# Designing a minibinder for Very short patch repair protein

How do you cover a surface that is both greasy and charged? This site on Very short patch repair protein from Moorella stamsii mixes aromatic rings with flexible lysines and arginines, and a 91-residue helical binder has to accommodate both. All structures and binding outcomes here are computed, not measured.

Target: MASVRSKNTKLELRLKNALMLQGLKPLSHDEYVTKYGESLVGSPDAIFPEARLAIFCDGCFWHGCPLHYQLPATRQDFWRKKIEENIARDRRVDAALTTAGWRVKRIWGHELKKKNLDRVVEDIIKLLNNPTGF

Starting binder: MSEEVKKLLEKVEDQLEEERDILEDQAKEVKKELKDGDPDIIESAFESAYKQIKSEILDENAESLDEEVRKEVKERVKKMVDEVMEEFKKQ

Here is the predicted structure of the unmutated complex.
């Protein structure tokens, strides 16, 4: 049975493992629901409840990644609308989480590659160490 | 094929493995939207992915590429993306 969201990709596992090597304990959304009896809007990919930090791993393809983005040559009106809808949905999810007291961090798929992973982990650690930061 | 080119192509294959994982994951996330569209939507989606992946791999290896090697890299990217697209169509 295919999941509603693709979880446990090789790249997402790298992030989880790297955070765990730093002594951190991110929860998956399923683990959060089990522990707290409630779900979070948007089903974040990694959750730090005590820091109220929700992390999404967003794909680079067909989602509006700002780096190296190229619209397909055909059906550009369809693709532009699709990307605008993704951005609007993400903004609604972010607003709902922020209103509920959560901070939101969105990480693009290309940022989870080996060359970028240390920087992403450092950014997350800085967020965890500064609970009043953005 | 020189040893230098062999090592470069091994690096490119490692990069393609990471890109394949990302592409397969995202295709699953938008599977309904892609399969409910006409056939041109599927092909245009993967054509866009091909162009993005090609650009990123060529840029990451720009200092190491002559024109023949660049052509080989483009062919390997195309092959990987086509494989993912064909697997996607079978589901």

Each mutant is made from, and compared with, the running best.

## L to V at position 23, Q to Y at position 26

Does this mutant raise binding?

Prediction: It doesn't; binding is flat. On the binder's first helix, V23 gives up most of leucine's contact with the target's F61 and W62. Y26 lies against both rings but loses glutamine's hydrogen bonds to the target backbone. New packing elsewhere may compensate. The starting design stays.

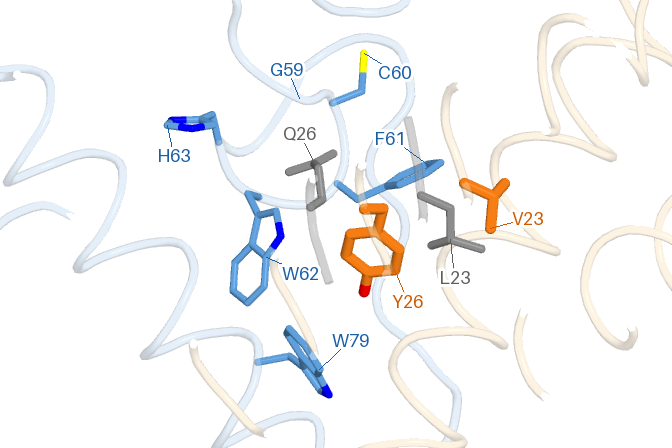
Positions 23 (L to V) and 26 (Q to Y) near target F61 and W62, with old side chains gray, new ones orange and target residues blue. In every panel, a dashed line is a polar contact in that particular model; the text counts only contacts that most of the models share.

## E to K at position 18, D to G at position 59

Is this mutant better, worse or the same?

Prediction: Much worse, with no reliable binding pose. The binder's E18 forms a salt bridge with the target's R14, beside K113 and K114, where lysine would probably be repelled. Position 59 has no steady contact, though glycine could loosen the second helix.

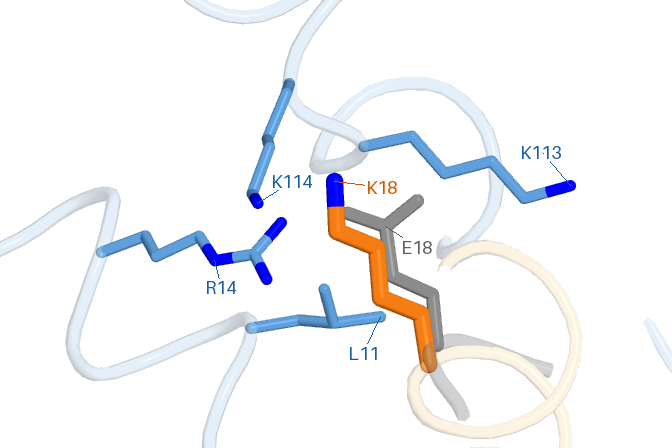
E to K at position 18, overlaid on the earlier pose near target R14, K113 and K114.

## E to Q at position 18, E to P at position 33

Does this mutant weaken or strengthen the association?

Prediction: Weakens it greatly, leaving no trustworthy pose. The mutations remove the charges that pair with the target's R14 and K82, and proline may also disrupt the first helix. Either could be responsible.

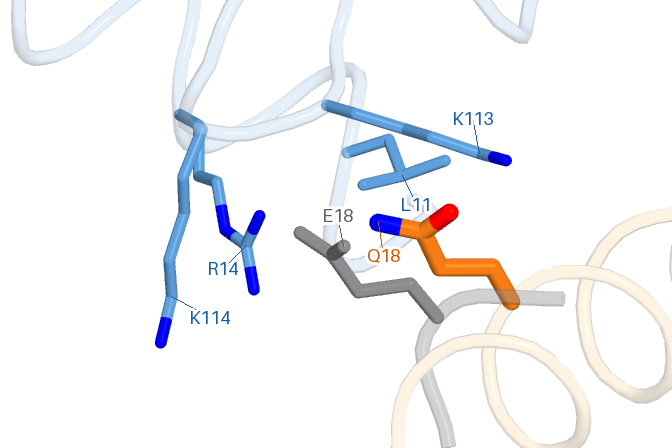
E to Q at position 18, overlaid on the earlier pose near target R14 and K113.

## E to D at position 18, A to M at position 45

Do these mutations raise binding?

Prediction: They do. D18 keeps the salt bridge to the target's R14 and the hydrogen bond to its K114 backbone. On the second helix, M45 packs against target F61 and W79, whereas alanine met W62 and W79. The binder shifts, and its D14 and E17 now pair with target K114, plausibly helping. This becomes the running best.

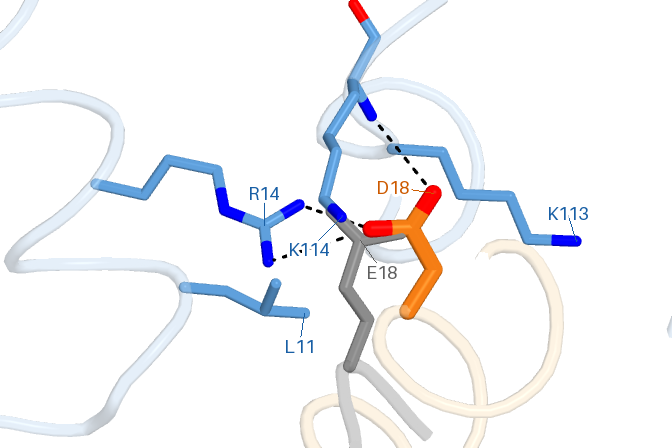
E to D at position 18 beside target R14, K113 and K114.

## D to R at position 18, M to L at position 45

Is this mutant better, worse or unchanged?

Prediction: Far worse, and no dependable pose emerges. Arginine again puts positive charge by the target's R14, a likely source of repulsion. Leucine's own effect at the aromatic patch cannot be separated out.

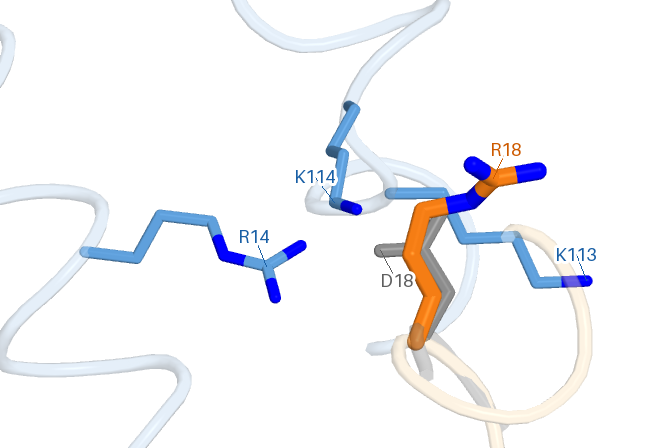
D to R at position 18, overlaid on the earlier pose near target R14 and K114.

## K to R at position 32, M to G at position 45

Does the association weaken or strengthen?

Prediction: Neither. R32 only grazes the target's V4 and S6, where lysine packed, and G45 gives up most of methionine's aromatic contact. The binder's I22 and Q26 gain contacts that may offset this, so methionine looks dispensable here. Neither mutation is kept.

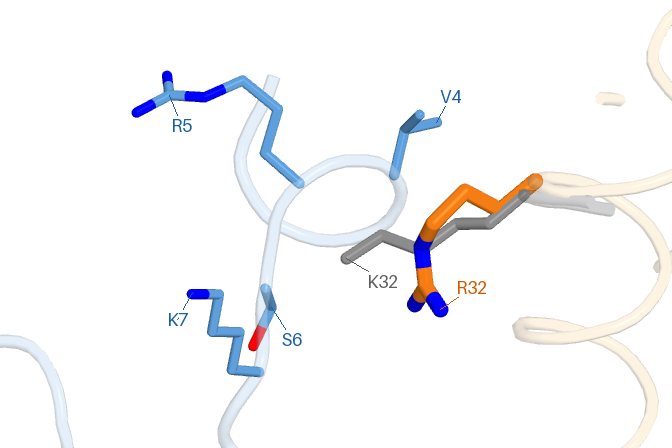
K to R at position 32 near target V4, R5 and S6.

## E to D at position 19, E to G at position 24

Does this pair raise binding?

Prediction: It doesn't; it lowers it. D19 still pairs with the target's K113, but G24 loses the salt bridge to target K10. That loss, perhaps with a floppier first helix, is the likelier cause.

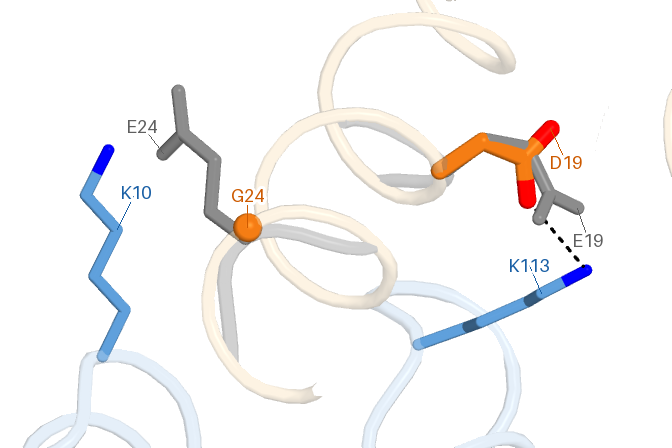
E to D at position 19 and E to G at position 24, near target K113 and K10.

## D to A at position 14, E to I at position 60

Better, worse or the same as the running best?

Prediction: Much worse. A14 cannot pair with the target's K114, and the binder's E17 loses that partner too. On the second helix, I60 gives up the salt bridge to target K115. These neighbouring lysines appear to need acidic partners.

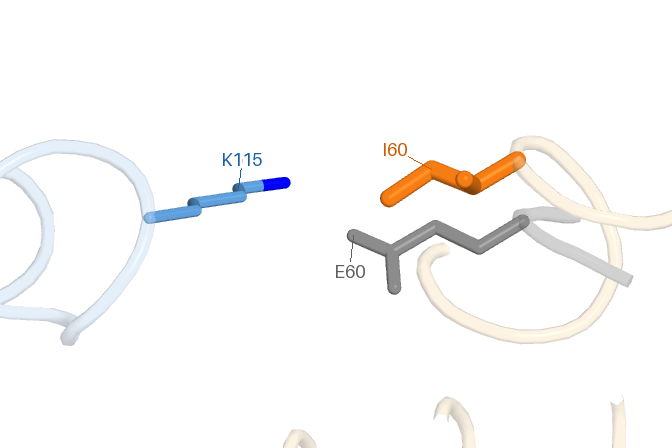
E to I at position 60 near target K115.

## E to Q at position 33, D to E at position 38

Do these mutations weaken or strengthen the association?

Prediction: They do neither. Q33 loses the salt bridge to the target's K82 but still rests against it and W62, suggesting that this charge is optional. In the binder's loop, E38 preserves the pairing with target R75. The running best stands.

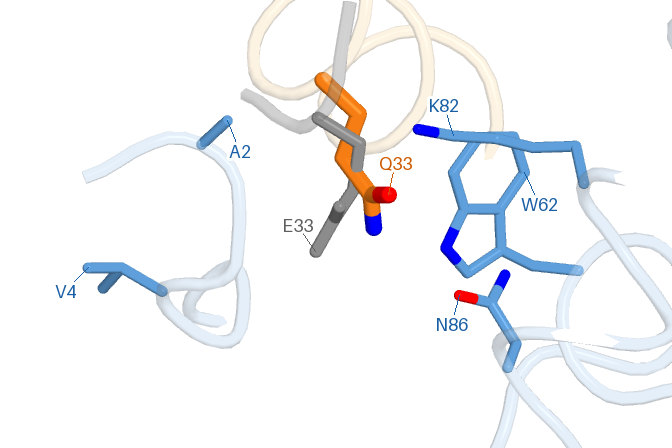
E to Q at position 33 near target W62 and K82.

## E to F at position 24, E to K at position 33

Does this mutant improve binding?

Prediction: It doesn't; binding falls sharply. F24 forfeits the salt bridge to the target's K10. K33 loses the one to target K82 and brings its positive charge close to R89, which probably costs more than a neutral side chain would.

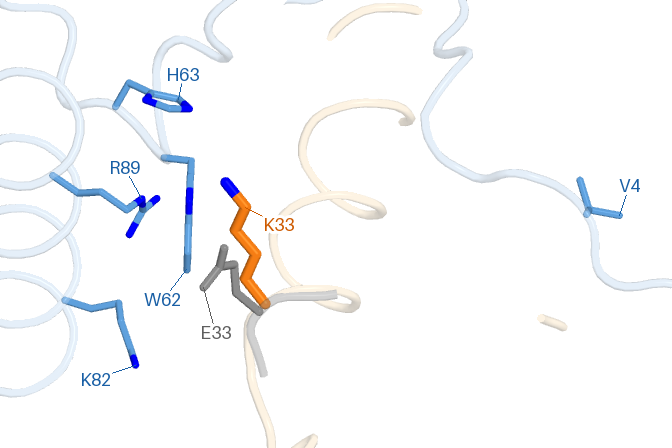
E to K at position 33 near target W62, K82 and R89.

## D to S at position 14, E to Q at position 19

Is this mutant better, worse or the same?

Prediction: Worse. S14 loses the salt bridge to the target's K114, and Q19 the one to K113. Polarity without charge seems a poor substitute here.

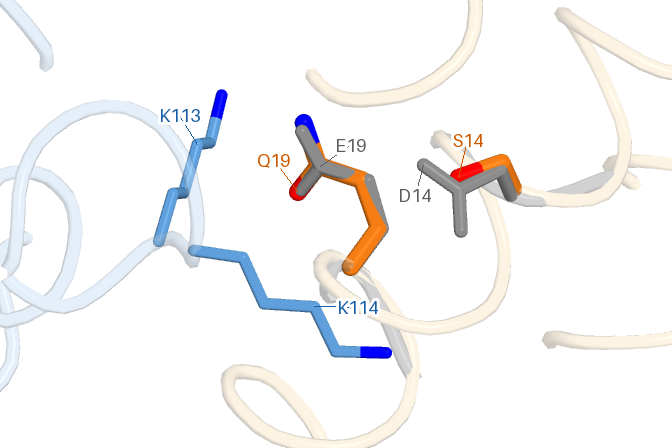
D to S at position 14 and E to Q at position 19, near target K114 and K113.

## V to M at position 30, K to R at position 32

Does this pair weaken or strengthen the association?

Prediction: Strengthens it. M30 packs on the target's W62 as valine did, and its longer, flexible chain may fit the ring better. R32 moves from target V4, R5 and S6 to K7, while the binder's Q26 and E33 gain hydrogen bonds. Both mutations enter the running best.

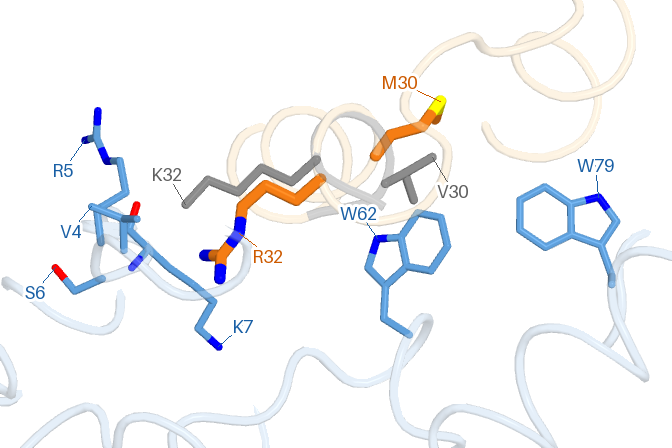
V to M at position 30 and K to R at position 32, near target W62 and K7.

## E to L at position 17, E to K at position 24

Do these mutations raise binding?

Prediction: They don't; they lower it steeply. The first helix loses its salt bridges from position 17 to target K114 and from 24 to target K10. Neither replacement finds a steady contact, and the new lysine probably fits poorly by such a positive surface.

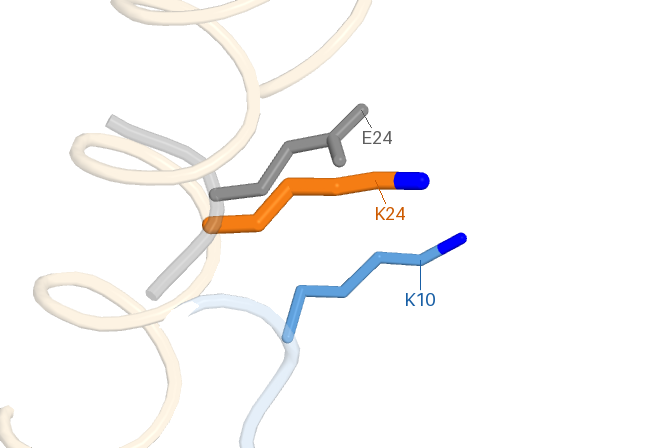
E to K at position 24 near target K10.

## E to L at position 33, S to Y at position 48

Better, worse or the same?

Prediction: Better. L33 keeps its contact with the target's W62 but drops the polar links to K82, N86 and R89. On the second helix, serine touched only target P72, whereas Y48 spreads across F61, Q70, L71 and P72 and hydrogen-bonds to the Q70 backbone. That broader packing may outweigh the lost links. Both mutations are carried forward.

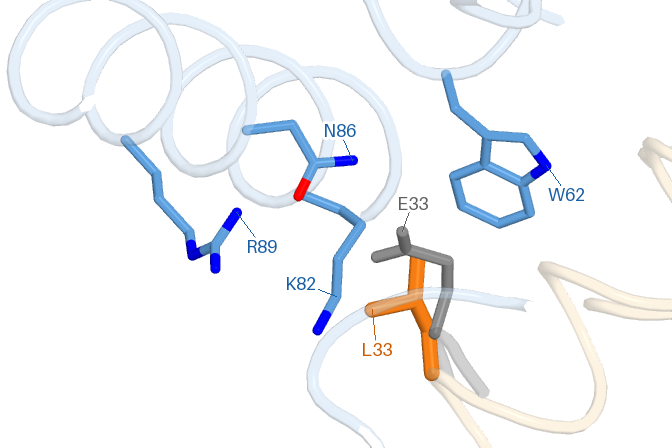
E to L at position 33 near target W62, K82, N86 and R89.

## D to E at position 18, K to L at position 35

Does the association weaken or strengthen?

Prediction: It weakens. E18 retains the bridge to the target's R14, and L35 in the loop gains packing on target W62 and F78. However, the binder's D14 and E17 both lose target K114. Since those pairings first appeared with D18, the shorter acid may position the helix better.

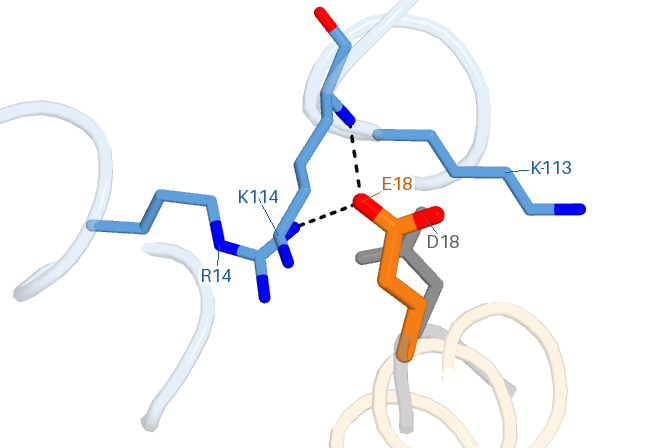
D to E at position 18 beside target R14, K113 and K114.

## D to I at position 21, E to D at position 24

Does this mutant raise binding?

Prediction: It doesn't; it lowers it. I21 packs on the target's K10 and L11 but loses the salt bridge to R14. D24 hardly reaches target K10, suggesting that length matters as well as charge.

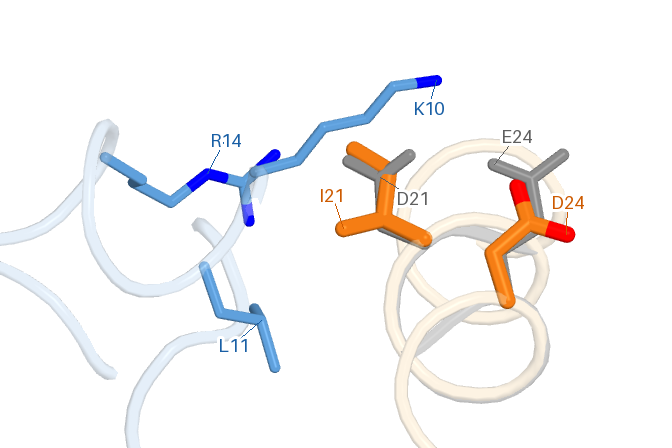
D to I at position 21 and E to D at position 24, near target K10, L11 and R14.

## R to L at position 32, I to R at position 41

Is this mutant better, worse or unchanged?

Prediction: Worse. L32 touches the target's S6 but loses arginine's hydrogen bonds to the S3 and V4 backbone. On the second helix, R41 keeps isoleucine's contacts with target F78 and W79 but puts positive charge beside R75. Both changes could contribute.

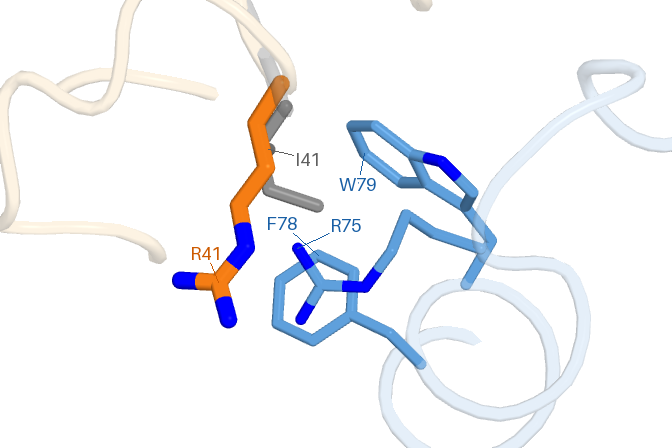
I to R at position 41 near target R75, F78 and W79.

## E to D at position 56, E to A at position 72

Does this pair weaken or strengthen the association?

Prediction: It does neither. Position 72, on the third helix, has no steady target contact either way. D56 loses glutamate's hydrogen bond to the target's H68 and salt bridge to K113, so the contacts don't explain the tie. Neither mutation is kept.

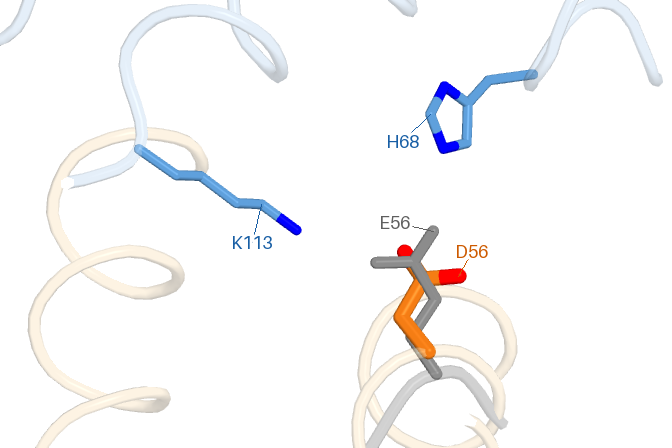
E to D at position 56 near target H68 and K113.

## What this target wants

The best design carries D18, M30, R32, L33, M45 and Y48. It is predicted to bind far better than the start, with a confidently modelled interface.

Final binder: MSEEVKKLLEKVEDQLEDERDILEDQAKEMKRLLKDGDPDIIESMFEYAYKQIKSEILDENAESLDEEVRKEVKERVKKMVDEVMEEFKKQ

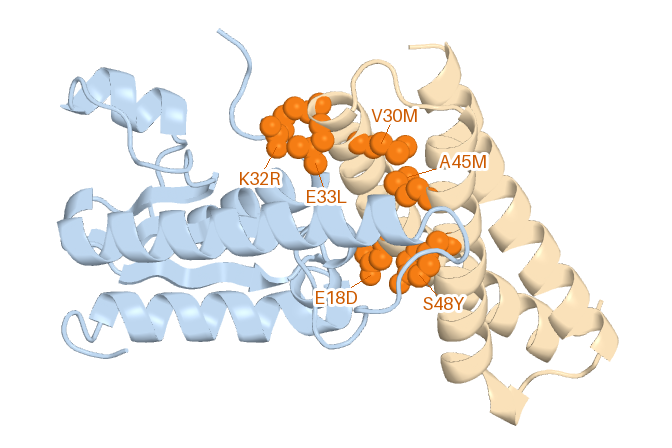
The final complex, with the target pale blue, the binder pale orange and side chains that differ from the start as orange spheres.

The predictions favor acids facing the target's basic residues: binder D14 and E17 for K114, D18 and D21 for R14, E19 for K113, E24 for K10 and E60 for K115. Length seems to count, with aspartate preferred at 18 and glutamate at 24.

Against the target's aromatic patch of F61, W62, F78 and W79, they favor hydrophobic side chains: binder M30, L33, I41 and Y48, with M45 apparently less essential. The binder's R32 adds hydrogen bonds to the backbone of the target's N-terminal loop.

They disfavor removing those acids, placing positive charge at binder positions 18, 24, 33 or 41, and probably proline within the first helix. Because mutations come in pairs, each single-position preference remains an inference.